# Editing a minibinder against a bacterial STAS domain-containing protein

Target sequence: MRGQIPILRIGPTLLTTVHIDLRDAVADAFQEDVLEAIEKTGSTGLLIDISGLDTVDSYVARIVAETGRMAKLMGTSTVLVGMRPEVSATLIRMGYAMEGVRTALNVDDGLELLGHVVPKRRGT

Starting binder sequence: SRRELEEKFDRLYDMYLEQHKILVRTMDAADAAQRAGNYARARELRAELKKAQEKAQSLFQQLLEVMAQLDALN

Predicted starting complex, target first:
């Protein structure tokens, strides 16, 4: 299950777009891949996009929270994006479990929150 | 060349950021229609959402491919 959820490095931030349901072996492999990538690259930001998931429940939220907590221990700040309003409300109510994971509207906003803004006018 | 790949990465990255904004707006619209009881509209927006998801995923895959090519030049 390793490598099924790819991770892209953008400067000091790791960006991952979760398009496969985060359950069982996929969830374990995802966490291993993220932690390995943080260790190898020294990235200080992790941006998790869950907009590709049809449903997000408390199980997936726990996996994200756990991943964010592990990343924080390694010095990496985590931002979650791509949530539906109902999911956002659920994550807010789980706030204590989500400590160390922030949220933003989209990838661009998440990068700005992490301090990794990329100018829109490249090479123009 | 490295310059050509970096320019391609930048173009794809800008497209991906814009597509992700479209994706999120479509997701929010579909959820709002569902909450309002506009079920036919919600179905239409969920179909649009799936297309937006596929496009964003395609752009993300292309970014991964270009990054791998750039890494191979080191």
């Amino acid at each position: 299950m390793r490598g099924q959820i790819p991770i892209l490095r953008i400067g000091p931030t790791l960006l991952t777009t979760v398009h496969i349901d985060l359950r069982d072996a996929v969830a374990d492999a995802f966490q291993e891949d993220v932690l390995e990538a943080i260790e190898k690259t020294g990235s200080t930001g992790l941006l998790i996009d869950i907009s590709g998931l049809d449903t997000v429940d408390s199980y997936v939220a726990r996996i994200v929270a756990e991943t964010g907590r592990m990343a924080k221990l390694m010095g990496t700040s985590t931002v979650l994006v791509g949530m539906r309003p109902e999911v956002s409300a659920t994550l807010i109510r789980m706030g204590y479990a989500m400590e160390g994971v922030r949220t933003a509207l989209n990838v661009d906003d998440g990068l700005e929150l992490l301090g990794h803004v990329v100018p829109k006018r490249r090479g123009t | 060349s490295r310059r050509e790949l970096e320019e391609k990465f930048d173009r794809l990255y800008d497209m991906y950021l814009e597509q992700h904004k479209i994706l999120v707006r479509t997701m929010d619209a579909a959820d709002a229609a569902q909450r309002a009881g506009n079920y036919a509209r919600a179905r239409e927006l969920r179909a649009e959402l799936k297309k937006a998801q596929e496009k964003a995923q395609s752009l993300f895959q292309q970014l991964l491919e270009v990054m791998a090519q750039l890494d191979a030049l080191n």

The binder, a 74-residue miniprotein, laid two helices across a bacterial STAS domain-containing protein. At one end of the site, the target offered a largely hydrophobic strand surface around L8, I10 and L15. The middle held target D49 and S51, along with the start of a helix at V107 and D108. At the other end lay the target stretch from G82 to P85.

All structures here were computed, and each effect on binding reflects how a prediction model judged the interface, with nothing measured. Each variant was made from, and compared with, the best design up to that point, called the parent.

## The strand surface and its borders

The first variant combined Y16F and L63F, and predicted affinity decreased sharply. Binder Y16 had rested against target L15 and V107 and hydrogen-bonded to T17, while binder L63 had touched target L8. The variant could not be placed reliably on the target. Either the missing hydroxyl at 16 or the extra bulk at 63 could have been responsible.

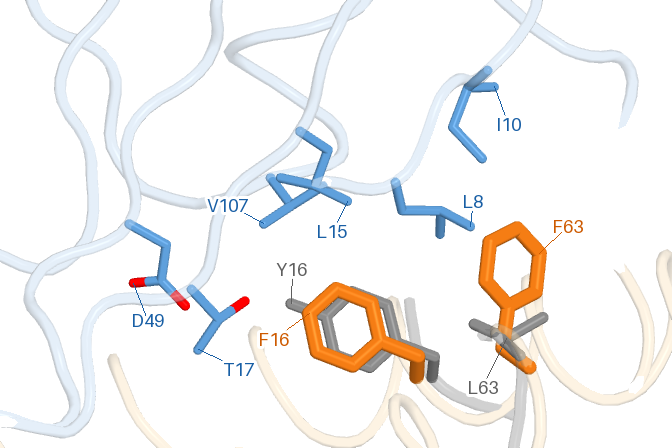
Y16F and L63F laid onto the parent's pose, with old side chains in gray, new ones in orange, and target residues, including L8, L15, T17 and V107, in blue. In every panel, a dashed line is a polar contact in that particular model; the text goes by what most predictions agree on, which may be fewer bonds.

D10Y with L17F was predicted to weaken binding greatly. Binder D10 had only grazed target R122, whereas binder L17 had sat against target V107 and D108. No dependable complex emerged, and the effects of the two new aromatic rings could not be separated.

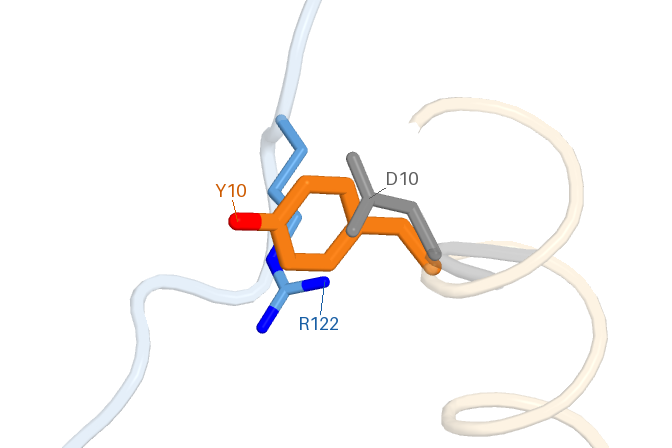
D10Y overlaid on the parent's pose, beside target R122.

D71K alone was predicted to be highly deleterious. Binder D71 had made only glancing contact with target R9, and the variant's placement was uncertain. So light a contact explains little, although turning a negative charge positive near an arginine may have replaced attraction with repulsion.

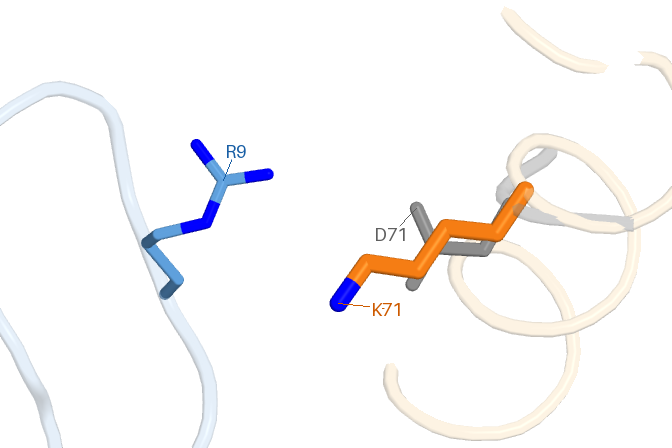
D71K overlaid on the parent's pose, beside target R9.

## The central patch and neighboring loops

With H20T, predicted binding was greatly reduced. Binder H20 had nestled among target D49, N106 and V107, hydrogen-bonding to D49 and to the backbone of V107. The variant had no trustworthy binding position. A histidine ring can donate and accept hydrogen bonds at separate nitrogens, and threonine was probably too short to bridge the same partners.

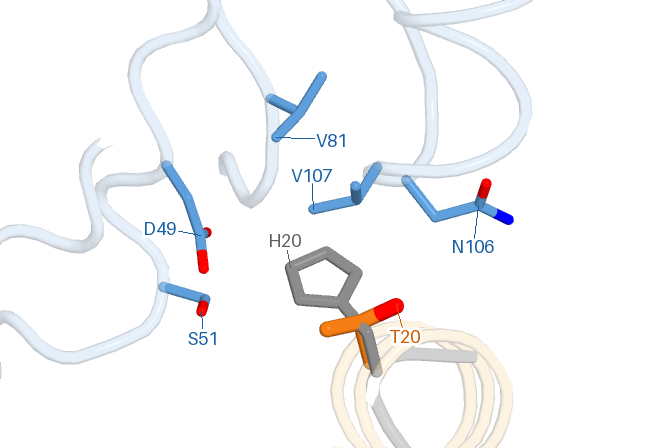
H20T on the parent's pose, among target D49, S51, V81, N106 and V107.

The pair V24L and R35H was predicted to weaken binding. Binder V24 had lain against target L105 and N106, while binder R35 had no consistent partner, and the new complex was too uncertain to interpret. Crowding by the longer leucine is plausible, but neither edit was tested alone.

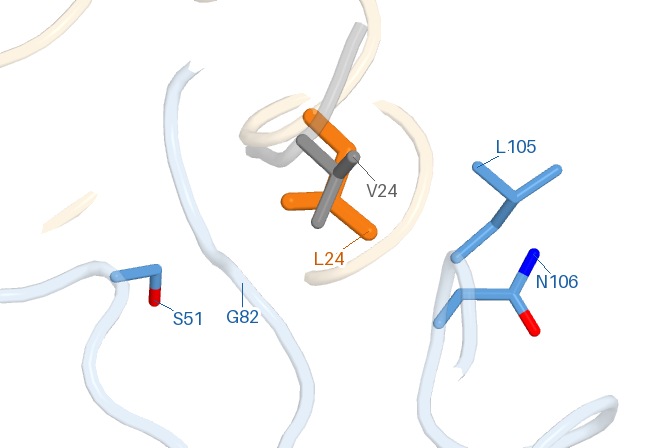
V24L with target S51, G82, L105 and N106.

H20W and Q53L together lowered predicted affinity steeply. In the parent, binder H20 had hydrogen-bonded to target D49 and V107, and binder Q53 to the backbone of target S51. The variant found no convincing fit. Tryptophan is larger than histidine and lacks its acceptor nitrogen, and a leucine side chain cannot hydrogen-bond, so either edit may have broken a polar link.

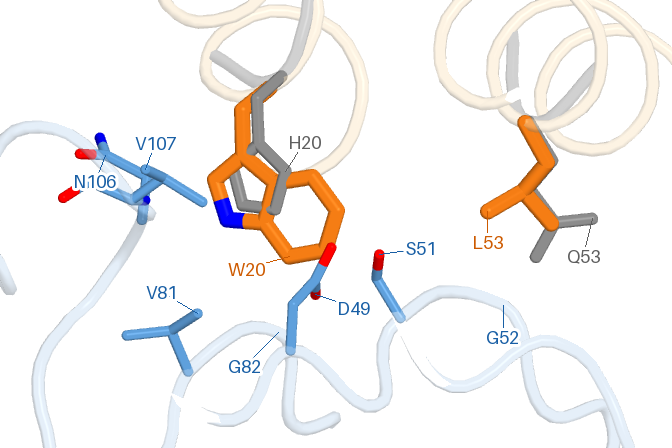
H20W and Q53L on the parent's pose, near target D49, S51, N106 and V107.

Combining D10Y with M27W was predicted to be very harmful. Binder M27 had leaned on target G82 and R84, while binder D10 had been peripheral. The variant's contacts could not be established. A rigid indole may fit this loop less easily than flexible methionine, though D10Y, never tried alone, could also have contributed.

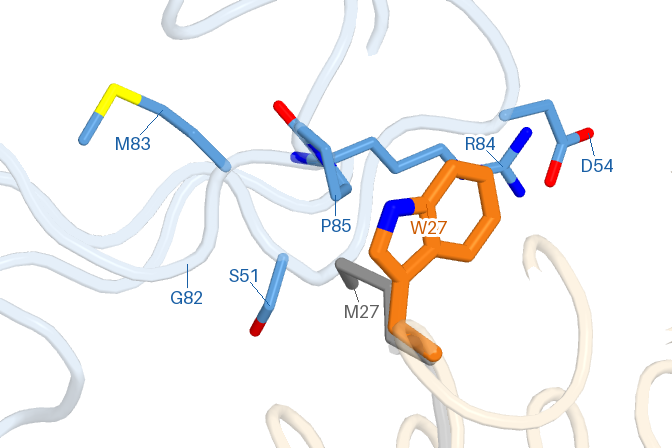
M27W on the parent's pose, near target G82, M83, R84 and P85.

## Helix 2 along the strands

F60P was predicted to weaken binding severely. Binder F60 had covered target P6, L8, L15 and T17, and no reliable arrangement was found without it. Proline removes the broad aromatic surface and also tends to disrupt a helix, so both effects may have mattered.

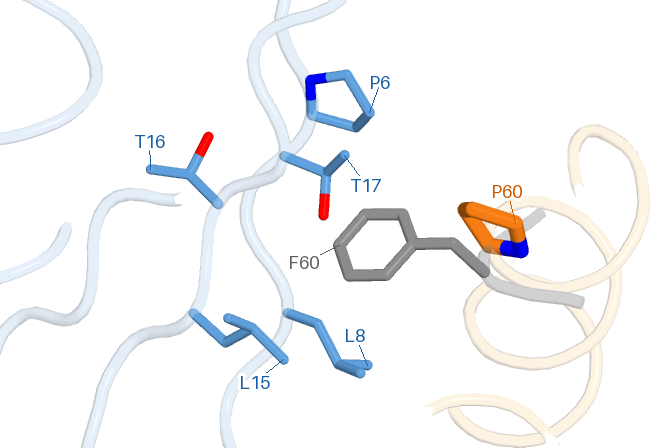
F60P on the parent's pose, facing target P6, L8, L15, T16 and T17.

F60Y brought a large decrease in predicted affinity. Tyrosine kept the ring that had covered the target strands, yet the binder could no longer be positioned with confidence. The added hydroxyl may have lacked room, or been buried without a hydrogen-bond partner.

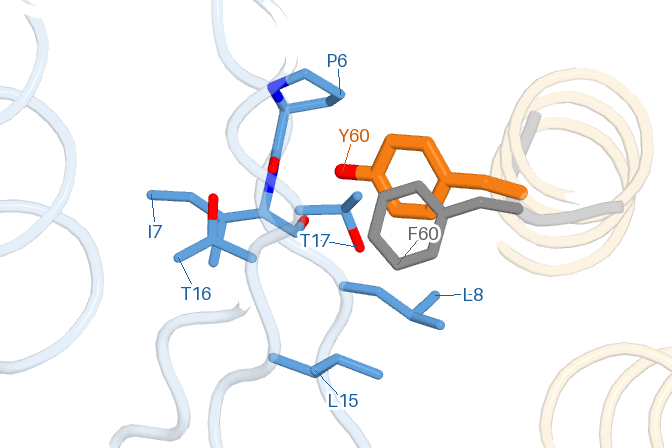
F60Y on the parent's pose, with target residues including P6, L8, L15 and T17.

With M67Q, predicted affinity increased greatly. Binder M67 had simply rested on target L8. Glutamine kept that contact, reached target R9 and hydrogen-bonded to the backbone of target I7 and R9. Elsewhere, binder Y13 gained contact with target L111. An exposed strand backbone offers polar groups that an amide can pair with, which probably favored glutamine over the similarly sized methionine. This variant replaced the starting design as the parent.

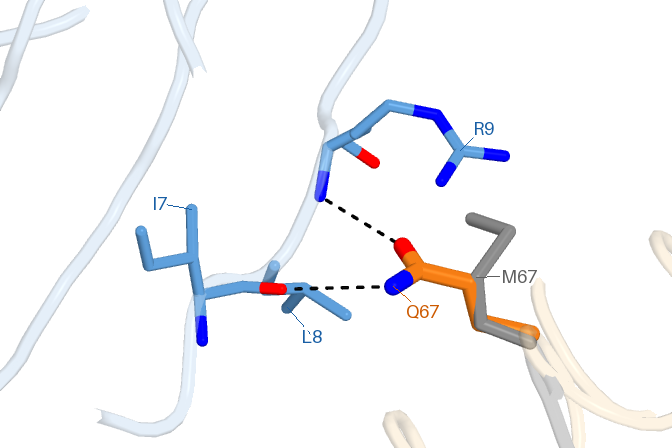
M67Q beside target I7, L8 and R9.

## The flanks of the central patch

L17F, made alone on the new parent, was predicted to be strongly deleterious. Binder L17 had touched target V107 and D108, but phenylalanine retained only D108, and binder Y16 also lost target V107. The ring apparently disturbed the close fit around that valine, which suggests it also contributed to the earlier result with D10Y.

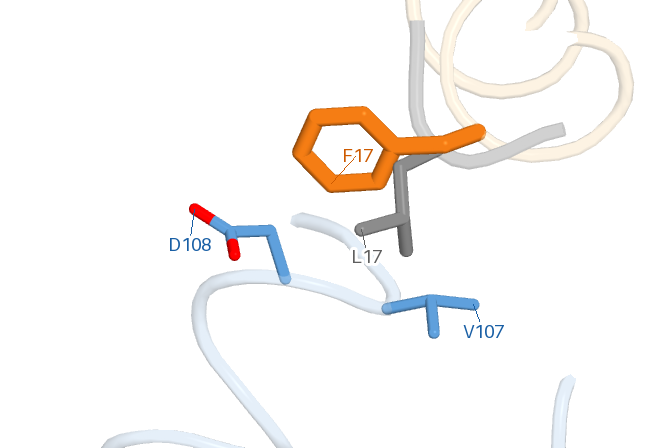
L17F beside target V107 and D108.

M15Q and Q57R together were predicted to strengthen binding. Binder position 15 had no lasting target contact before or after. Binder Q57 had only brushed target H19 in this parent, whereas arginine settled against it, although binder Q67 lost its hydrogen bond to target I7. Arginine's longer reach may have helped, as may a more polar surface at 15. Both edits were carried forward.

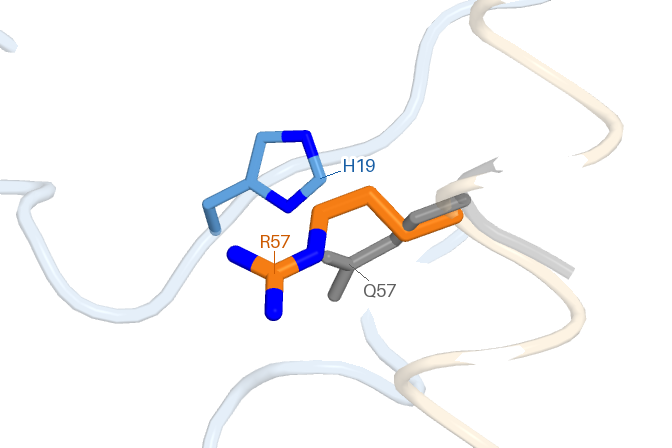
Q57R beside target H19.

## Helix 1 along the loops

D31E reduced predicted binding, so the parent was kept. Like the aspartate, binder E31 touched target P85 and lay near the negative charge of target E86, while binder Q67 regained its bond to target I7. These contacts do not explain the decrease.

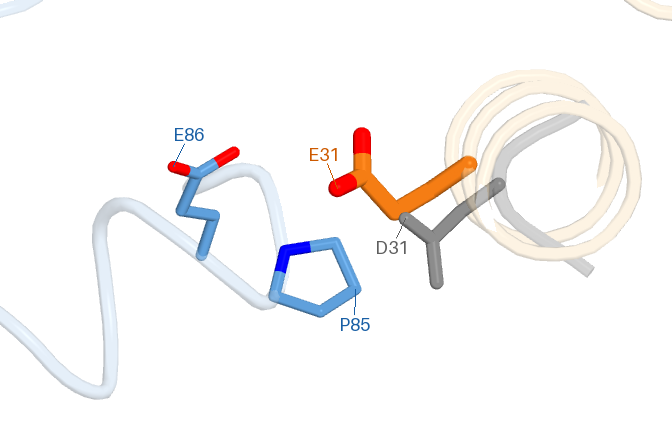
D31E beside target P85 and E86.

For L23H, predicted affinity fell substantially. Binder L23 had rested on target S51, and histidine added a hydrogen bond to it, while binder F9 gained contact with target I10. However, binder V24 lost target N106, binder D31 lost target P85, and binder Q53 lost its bond to the target S51 backbone. Accommodating the new hydrogen bond seems to have cost more in the surrounding fit than it returned.

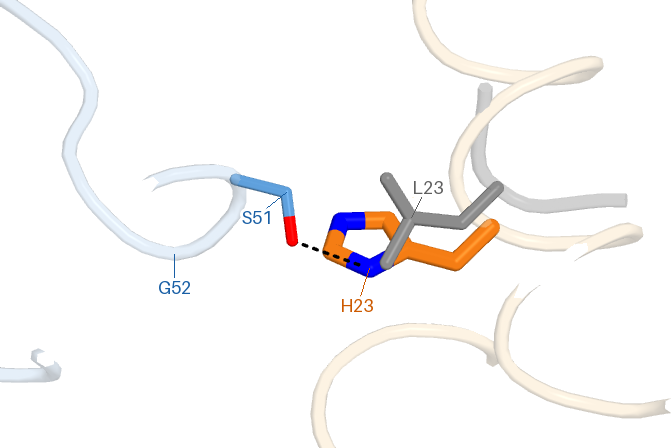
L23H beside target S51 and G52.

## The outer edges of the site

Q67Y was predicted to be very harmful. Binder Q67 had lain against target L8 and R9 and hydrogen-bonded to the R9 backbone, and the tyrosine variant gave no credible complex. Among the residues tried here, glutamine probably did best because it combined a slim, flexible chain with a polar tip at the appropriate distance.

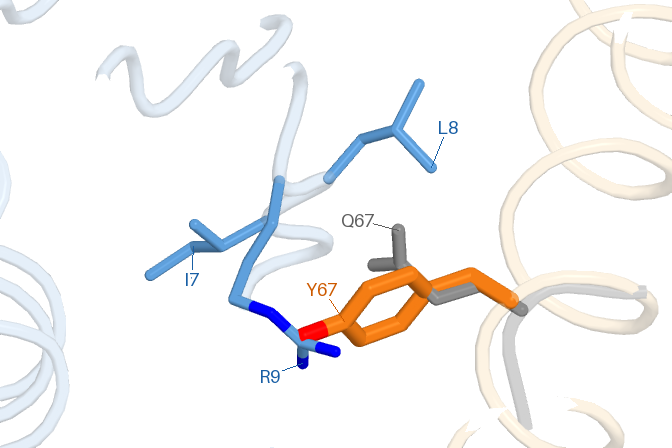
Q67Y on the parent's pose, beside target I7, L8 and R9.

D28H was predicted to be beneficial. Binder D28 had made no persistent target contact, but histidine hydrogen-bonded to the backbone of target M83 and lay against target P85. A ring that supplied both a polar bond and a flat packing surface apparently outweighed the loss of contact between binder L23 and target S51. This variant became the parent.

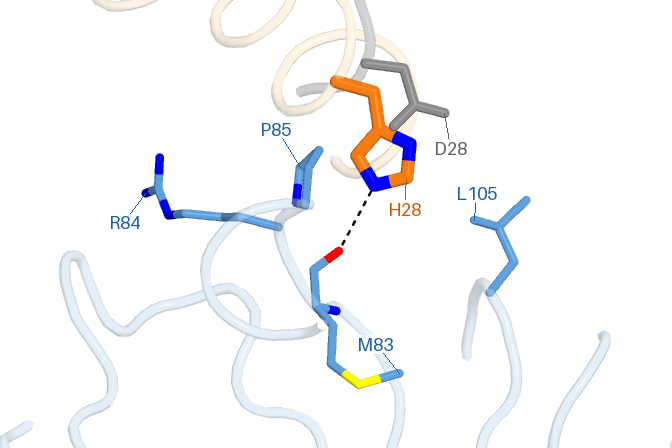
D28H with target M83, R84, P85 and L105.

## Between the target's strands and helix

With Y16F alone, predicted binding was essentially unchanged, and the parent was retained. Both rings touched target L15 and V107, and binder L23 regained target S51. This parent already lacked the starting hydrogen bond from binder Y16 to target T17, so the hydroxyl seemed dispensable. That casts suspicion on L63F in the first variant, though the hydroxyl may have mattered more in that earlier setting.

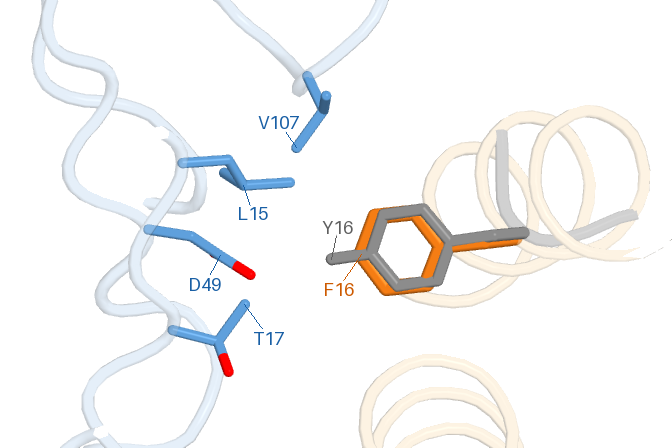
Y16F among target L15, T17, D49 and V107.

## The whole interface

The best design overall carried M15Q, D28H, Q57R and M67Q. Its interface was modelled with confidence, and its predicted binding was greatly improved over the start.

Final binder sequence: SRRELEEKFDRLYDQYLEQHKILVRTMHAADAAQRAGNYARARELRAELKKAQEKARSLFQQLLEVQAQLDALN

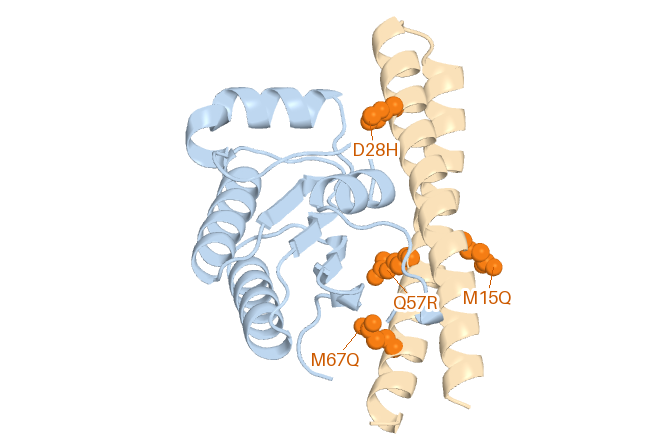
The final complex, with the target in pale blue, the binder in pale orange and side chains that differ from the start as orange spheres.

Against this target, the predictions favored closely fitted hydrophobic side chains. Binder F9, F60, L63 and L64 gathered around target L8, binder Y13 covered target I10, L111 and V118, and binder Y16 and L17 met target V107. Phenylalanine was preferred at 60 and leucine at 17, while 16 accepted tyrosine or phenylalanine in the final setting.

They also favored polar side chains able to reach the target backbone: histidine at binder positions 20 and 28, and glutamine at 67, with Q53 making a similar bond. Complementary charges bordered the final interface, pairing binder D10, K21 and D71 with target R121, D108 and R9, respectively. Arginine at 57 was supported only together with glutamine at 15, and its contact with target H19 did not persist.

The binder edits to avoid, by these predictions, were added bulk at 17, a shortened side chain at 20, histidine at 23, glutamate at 31, proline or tyrosine at 60, tyrosine at 67 and a positive charge at 71. New hydrogen bonds were favored where they left most of the surrounding fit intact.